# Mutating an antibody against an SMI1/KNR4 family protein

The target is an SMI1/KNR4 family protein from an unclassified Xanthomonas: MKLILEDSGQALSVQELIEFQDGFGAQLPEAFRQFYLAHNGGDLSDSNGDNDFLLGGFTPIKYGVAPVEVVYRNLVDSLPSLEGLVPFAYDCVGNSYLLSLRNDDYGKIYLYLMDEDELAFVCESFEEFMAELTG

The starting antibody Fv, numbered sequentially along its heavy (H:) and light (L:) chains: VH: EVQLVESGGGLVQPGGSLRLSCAASGFTFSTLAMHWVRQAPGKGLEWVASISPYLGSTYYADSVKGRFTISADTSKNTAYLQMNSLRAEDTAVYYCARKGYDEDDFSTYLAYWGQGTLVTVSS VL: DIQMTQSPSSLSASVGDRVTITCRASQSTNNEVAWYQQKPGKAPKLLIYSDTTLQSGVPSRFSGSRSGTDFTLTISSLQPEDFATYYCQQNNLNPLTFGQGTKVEIK

In silico complex, binder last:
């Protein structure tokens, strides 16, 4: 599947992405950095229901009305145990896909099921997530 | 010219408090993170605390959690380390440090260091 | 937390010697290492960041390399001003983890 994104946010500079990662206290995985420098978020086109993750889109960093920073603050305010998990994407019903930057599970991807306050393990890395999405 | 100057060190009794300051100058745009690193006499470097104003994030070494508080006043380009409940093992030179500006580099490396301020905790 | 195990803890060398210092990270993936030089009574000085990138103003006799979780600082021909203590540091902000240090002494 070729990834086609609509309504991407304003492009990020490398410096802006470094400032973002410093707010989480860990270095972003390379695949994540490359993706967000190329595409600052965006909605998946009409094929949203055809992917393995029921993905609605990617959340922009810094720019837009509800960037990753705002989503993160809202999640952590509601459930502090989500600290260190980056809400980079969402499914078609509004659950958040989270990238862990924590030392003990660095790089793992989860789906936060907000109605149940549960984390579901998705895959081992952002690279694996993108391979499944585009594969 | 980037410059970091620590102040506030001194002699203090166990259980006492001190506040360290790190004044930064020469930045055109601030790097968000400021760091405190300490070195006990004859020992190696130990990270103490970091602050990133971007999300208001603060991070602490386990040895100081609950006793030390890092903060920043971005209008003064200054970071602070409030040290409470001081112990003899907190005796060290305290350095503040900051990342360099390599546009292509995402790693946290400390290109700029102050000269340090000595904290002695002794009865 | 990522632990950095640095070796040797000390070494004796002569001017002109090739010196190698090693750090091992307890975890792989996205670990990049910085190297610092420190002389008595002075703040540390950055030598190398991102495993291999030489900081501006640092002589080319200093180099860094990586193999898996092993990171190496090499001084190709030791000079009198290189007798100092060297530290490695891993790239995560929380926690910033330093190796224990390697003291390079004159033989």
């Amino acid at each position: 599947m070729k990834l086609i994104l609509e309504d991407s946010g304003q492009a990020l500079s490398v410096q802006e992405l470094i400032e973002f990662q410093d707010g989480f206290g860990a270095q972003l995985p390379e695949a994540f950095r490359q993706f967000y420098l190329a595409h600052n978020g965006g909605d998946l086109s009409d094929s949203n229901g055809d992917n393995d993750f029921l993905l609605g889109g990617f959340t922009p960093i810094k720019y837009g009305v509800a960037p990753v920073e705002v989503v993160y603050r809202n999640l952590v305010d509601s459930l502090p145990s989500l600290e260190g998990l980056v809400p980079f994407a969402y499914d078609c019903v509004g659950n958040s896909y989270l990238l862990s930057l924590r030392n003990d599970d660095y790089g793992k991807i989860y789906l936060y099921l907000m109605d149940e306050d549960e984390l579901a393990f998705v895959c081992e890395s952002f690279e694996e997530f993108m391979a499944e999405l585009t594969g | 010219e980037v410059q970091l100057v620590e102040s506030g060190g001194g002699l203090v009794q166990p259980g006492g408090s001190l506040r360290l300051s790190c004044a930064a100058s020469g930045f055109t745009f601030s790097t968000l993170a400021m760091h405190w690193v300490r070195q006990a006499p004859g020992k190696g470097l130990e990270w103490v605390a970091s602050i990133s104003p971007y999300l208001g994030s603060t991070y602490y070494a386990d040895s100081v959690k609950g006793r030390f508080t890092i903060s920043a006043d971005t209008s003064k380009n200054t970071a602070y380390l409030q040290m409470n409940s001081l112990r003899a093992e907190d005796t060290a030179v305290y350095y503040c440090a900051r990342k360099g500006y390599d546009e292509d580099d995402f790693s946290t490396y400390l290109a700029y260091w102050g000269q340090g301020t000595l904290v002695t905790v002794s009865s | 937390d990522i632990q950095m195990t640095q070796s040797p803890s000390s070494l004796s060398a002569s001017v002109g010697d090739r010196v190698t210092i090693t750090c091992r990270a307890s975890q792989s993936t996205n670990n990049e290492v910085a190297w610092y030089q420190q002389k008595p009574g002075k703040a540390p000085k950055l030598l190398i960041y991102s495993d291999t990138t030489l900081q501006s103003g640092v002589p080319s006799r200093f180099s860094g390399s990586r193999s898996g979780t092993d990171f190496t600082l090499t001084i190709s021909s030791l000079q009198p001003e290189d007798f100092a203590t060297y530290y490695c540091q891993q790239n995560n902000l929380n926690p910033l983890t330093f190796g224990q240090g390697t003291k390079v002494e004159i033989k």

Every structure and binding change described here is a computed prediction, unconfirmed by measurement.

## The heavy-chain loops and target residues 14–24

The first variant changes L to Y at position H:32, E to R at H:103 and N to D at L:30. The original residues respectively pack against target E19, graze target V14 and hydrogen-bond to target Y106. It is predicted to bind far worse than the starting baseline. No reliable pose emerges to explain why.

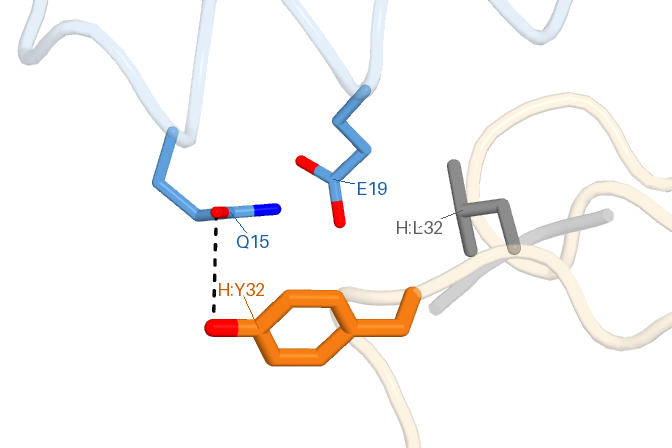
L to Y at H:32 near target Q15 and E19, with the old side chain gray, the new one orange and target residues blue. In every panel, a dashed line is a polar contact in that particular model; the text goes by what most predictions agree on, which may be fewer bonds.

Next come S to A at position H:52, L to V at H:55, F to Y at H:106 and N to Y at L:91. H:S52 touches target D22, H:L55 covers target G23, F24 and E69, and L:N91 grazes target Q27. H:F106 nestles among target V14, L17, I18, Q21, Q27 and R33. The set is predicted to be deleterious. Valine reaches only target G23, H:Y106 loses target L17, Q21 and Q27, and H:Y54 releases target F20 and E69. Looser packing probably outweighs a new salt bridge from H:K99 to target D22.

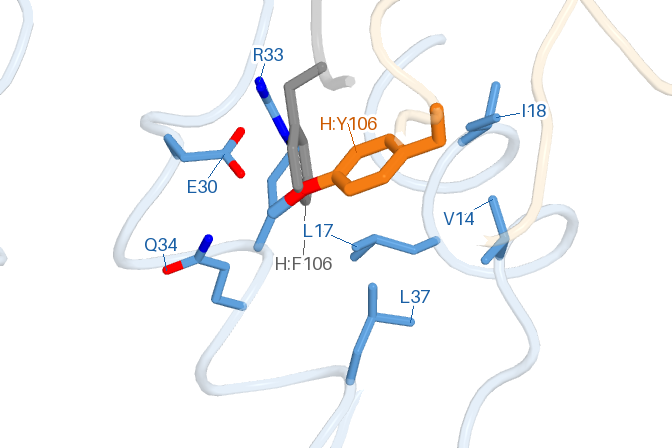
F to Y at H:106 near target V14, I18 and R33, with the old binder overlaid on the new pose.

Another variant combines F to Y at position H:106 with S to R at H:30, L to Y at H:55 and S to G at H:57. Besides those two packing sites, this affects H:S57, which hydrogen-bonds to the target G23 backbone, and H:S30, which lacks steady contact. Predicted binding is far worse, and the pose is uncertain. The added hydroxyl at H:106 may suit its largely nonpolar patch poorly.

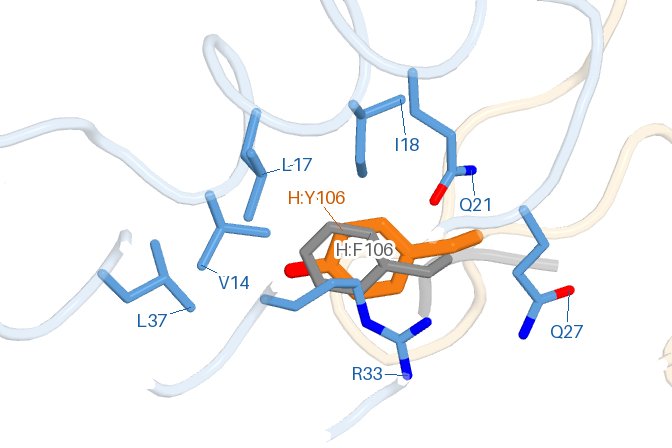
F to Y at H:106 among target L17, I18 and Q21.

Now the mutations are Y to E at position H:54, L to I at H:55, D to S at H:104 and F to V at H:106. H:Y54 lies against target E19, F20 and E69, hydrogen-bonding to the last, while H:D104 has no stable partner. Together they are predicted to be strongly deleterious. The complex cannot be modelled reliably, but placing glutamate beside two target glutamates plausibly causes repulsion.

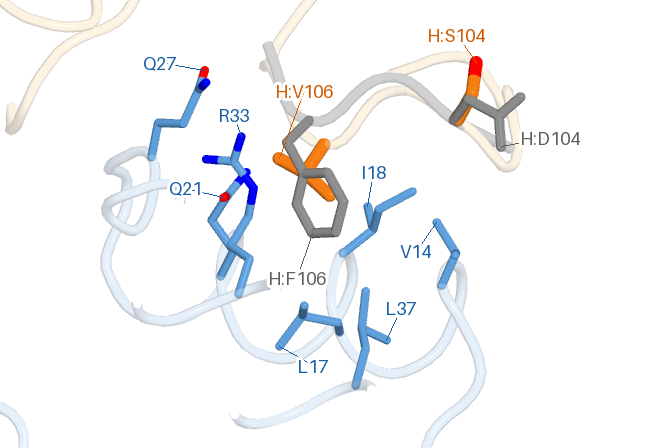
F to V at H:106 and D to S at H:104, with target V14, I18 and R33.

## The light chain and the rim

The next variant changes L to W at position H:32, L to T at H:55, L to E at L:93 and N to G at L:94. The heavy-chain leucines touch target E19 and the F24 patch, respectively. Both light-chain residues touch target G25, and L:N94 hydrogen-bonds to target G25 and N103. This design is predicted to bind much worse, with no dependable pose. Lost leucine packing or a floppier glycine-containing loop could contribute.

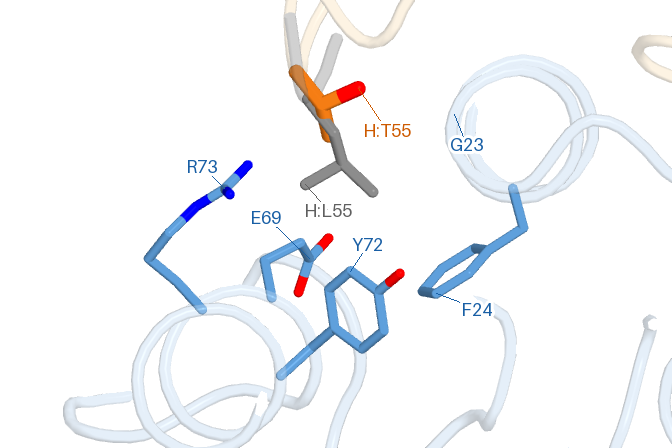
L to T at H:55, overlaid on the earlier pose near target G23, F24 and E69.

Consider S to I at position H:57, D to E at H:105, F to W at H:106 and N to R at L:92. H:S57 bonds to target G23, H:F106 fills the patch around target I18, H:D105 skims it, and L:N92 brushes target G25–Q27 and N103. The prediction is worse binding. Tryptophan preserves the phenylalanine's contacts, and arginine reaches target Y106. However, H:I57 trades its hydrogen bond for packing against target Y72, and H:Y59 loses target G25, which may explain the decline.

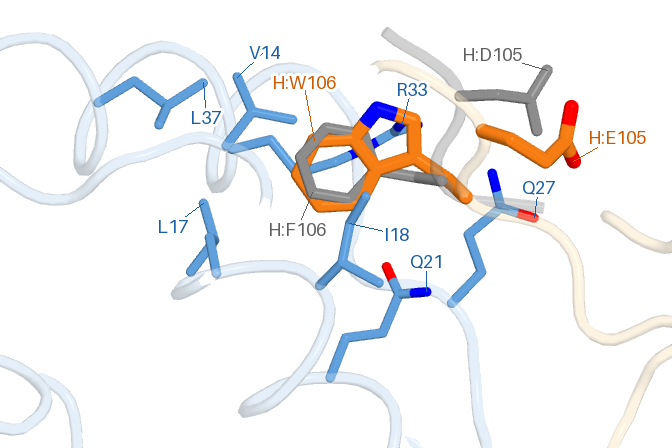
F to W at H:106 and D to E at H:105, with target I18, Q21 and R33.

L to Y at position H:32 returns, alongside S to N at H:52 and N to L at L:30. The old residues contact target E19, D22 and Y106, respectively. These mutations are predicted to be deleterious. H:N52 gains a hydrogen bond to the target D22 backbone, but H:Y32 only grazes target Q15 and L:L30 loses target Y106. The losses apparently outweigh the gains.

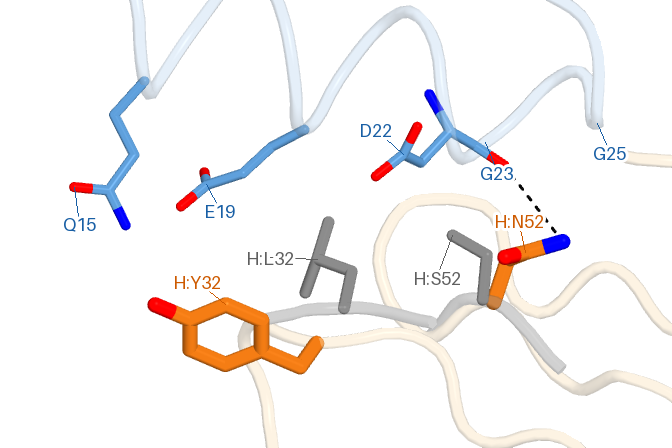
S to N at H:52 and L to Y at H:32 near target Q15, E19 and D22.

## The patches around target I18 and F24

Still from the starting baseline, a variant changes A to N at position H:33, L to F at H:55, F to P at H:106 and N to F at L:91. These positions meet the target around D22, F24, I18 and, faintly, Q27. It is predicted to bind far worse. Its placement is unresolved, though proline removes both an aromatic ring and a backbone NH, and may distort the loop.

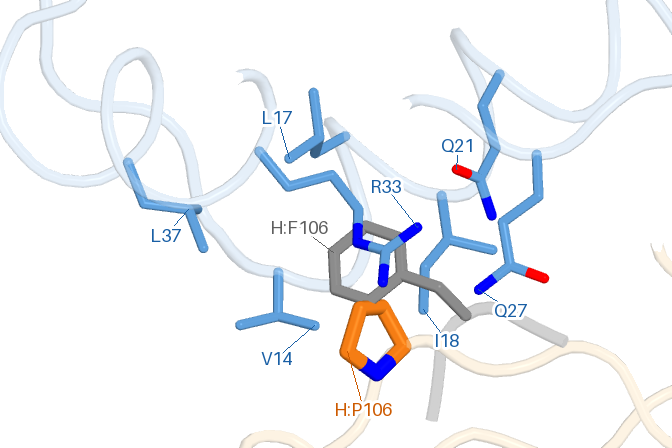
F to P at H:106 beside target L17, I18 and Q21.

L to F at position H:55 is then combined with E to D at H:103 and N to Q at L:94. The old residues cover the target F24 patch, graze target V14 and bond to target G25 and N103, respectively. The combination is predicted to be roughly neutral, so the baseline stays. H:F55 gains target F20 but loses a backbone hydrogen bond to target R73, H:D103 bonds to target Q15, and L:Q94 keeps the existing contacts. Position H:55 seems to tolerate a larger hydrophobic group.

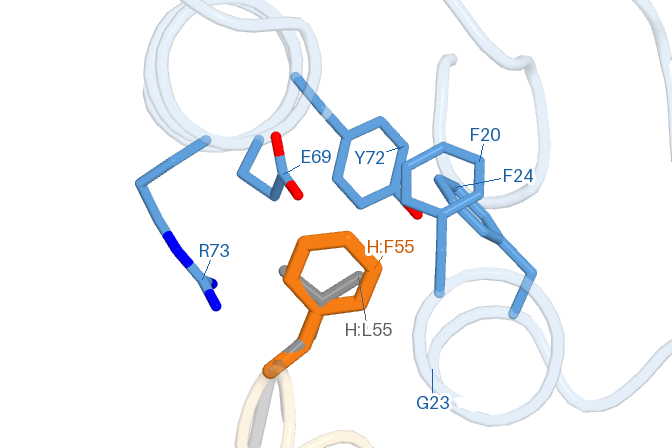
L to F at H:55 among target F20, F24, E69 and R73.

The following variant changes L to S at position H:55, F to L at H:106, L to I at L:93 and N to M at L:94, altering residues on both patches and on target G25. Predicted binding falls sharply. H:S55 loses steady contact, H:L106 misses target V14 and Q27, and H:Y54 leaves target F20 and E69. New packing by L:I93 around target A26 and N103 seemingly cannot compensate for the smaller heavy-chain side chains.

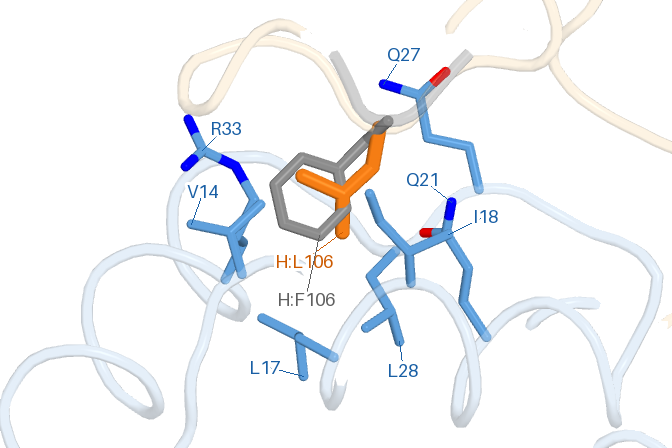
F to L at H:106 near target V14, L17 and I18.

## Around target D22 and the G25 loop

Next are S to Y at position H:52, G to D at H:56 and A to F at H:111. Only the serine has a steady contact, with target D22. This variant is predicted to bind better and becomes the baseline. H:Y52 lies against target G23 and G25, H:D56 grazes target R73, and H:F111 makes no steady contact. H:A33 and H:Y59 gain hydrogen bonds to target D22 and E83, while H:S57 and H:Y59 lose theirs to the target backbone. Ring packing over glycines or attraction to the arginine may help, but neither is tested alone.

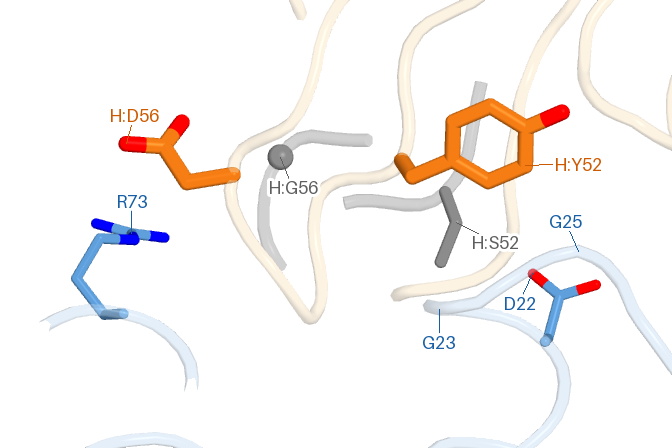
S to Y at H:52 and G to D at H:56 near target G23, G25 and R73.

On this baseline come Y to F at position H:54, N to K at L:92 and N to S at L:94. Here H:Y54 hydrogen-bonds to target E69 and L:N92 to target N103, while L:N94 lacks a stable partner. The result is predicted to be strongly deleterious. H:F54 retains its packing, and L:K92 and L:S94 bond to the target backbone at Q27 and G25. Both original hydrogen bonds vanish, however, as do those just gained by H:A33 and H:Y59, which is a plausible cause.

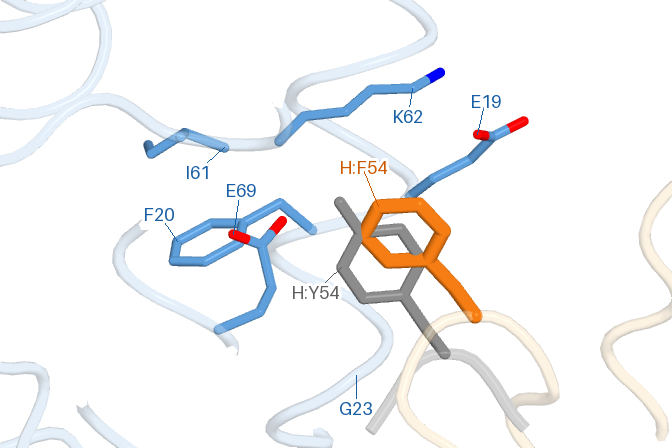
Y to F at H:54 beside target E19, F20 and E69.

Another variant changes L to Y at position H:32, Y back to S at H:52, T to M at H:108 and L to Y at L:96. H:L32 touches target D22, H:Y52 covers target G23 and G25, and the others lack steady contacts. The set is predicted to be beneficial and is carried forward. H:M108 stretches along target Q21, G25, A26 and Q27, and H:Y32 bonds to target Q15 while packing against E19 and D22. H:S52 keeps target G23, and L:Y96 brushes target G25. The flexible methionine plausibly fills unused space, though the credit cannot be divided. H:Y32 also appeared in losing variants, so its value may depend on context.

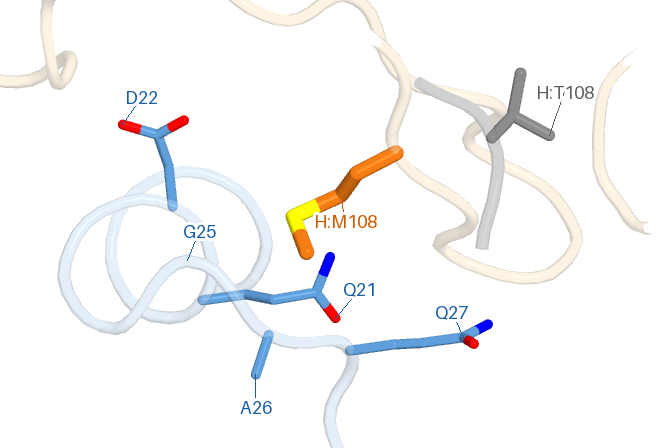
T to M at H:108 near target Q21 and G25–Q27, with the old binder overlaid on the new pose.

From there, the mutations are A to Q at position H:33, S to D at H:52, L to A at L:93 and P to N at L:95. H:A33 and L:L93 make backbone hydrogen bonds to target D22 and G25, H:S52 touches target G23, and L:P95 skims target N103. Binding is predicted to be far worse. Without a trustworthy pose, crowding at H:33 and repulsion between H:D52 and target D22 remain guesses.

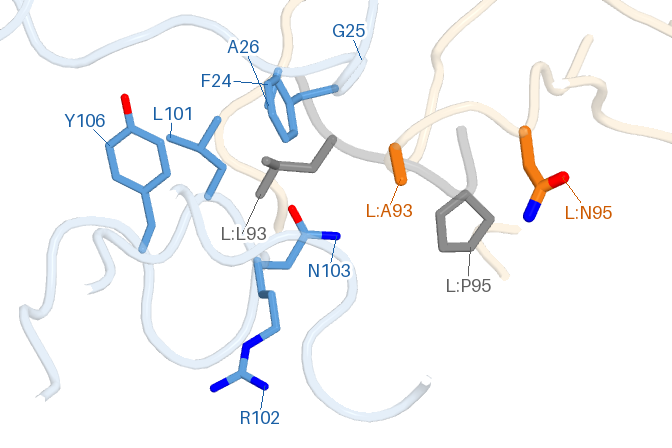
L to A at L:93 and P to N at L:95 near target G25 and N103.

A further variant changes Y to V at position H:59, Y to A at H:101 and F to Y at H:106. H:Y59 rests on target E83, H:Y101 packs against target I18 and bonds to target D22, and H:F106 occupies its usual patch. It is predicted to bind much worse than the baseline. No clear pose is found, but removing two contacting rings likely costs packing.

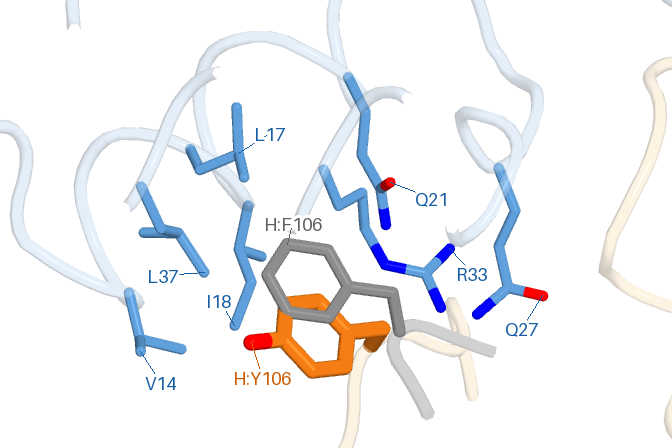
F to Y at H:106 among target V14, L17, I18 and R33.

## The whole interface

The best design carries H:Y32, H:D56, H:M108, H:F111 and L:Y96, and is predicted to bind far better than the start: VH: EVQLVESGGGLVQPGGSLRLSCAASGFTFSTYAMHWVRQAPGKGLEWVASISPYLDSTYYADSVKGRFTISADTSKNTAYLQMNSLRAEDTAVYYCARKGYDEDDFSMYLFYWGQGTLVTVSS VL: DIQMTQSPSSLSASVGDRVTITCRASQSTNNEVAWYQQKPGKAPKLLIYSDTTLQSGVPSRFSGSRSGTDFTLTISSLQPEDFATYYCQQNNLNPYTFGQGTKVEIK

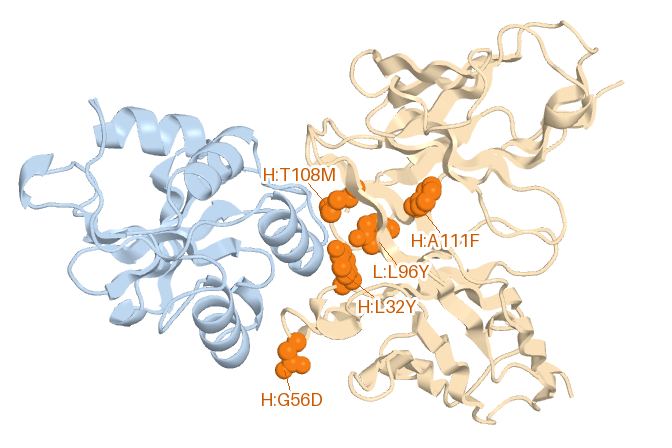
The final complex, with the target pale blue, the binder pale orange and side chains that differ from the start as orange spheres.

The predictions favor phenylalanine at H:106 against target V14, L17 and I18. Every variant replacing it fares worse, although each carries other mutations. Around target F20, F24 and E69, they favor a hydrogen-bonding tyrosine at H:54 and leucine or phenylalanine at H:55. The best design also places tyrosines at H:32 and H:101 beside target D22, a small alanine at H:33, aspartate at H:56 near target R73, and a long nonpolar side chain at H:108 along target G25–Q27.

They disfavor combinations that shrink the main packing residues, remove hydrogen-bonding groups or put acidic side chains beside target E19, D22 and E69.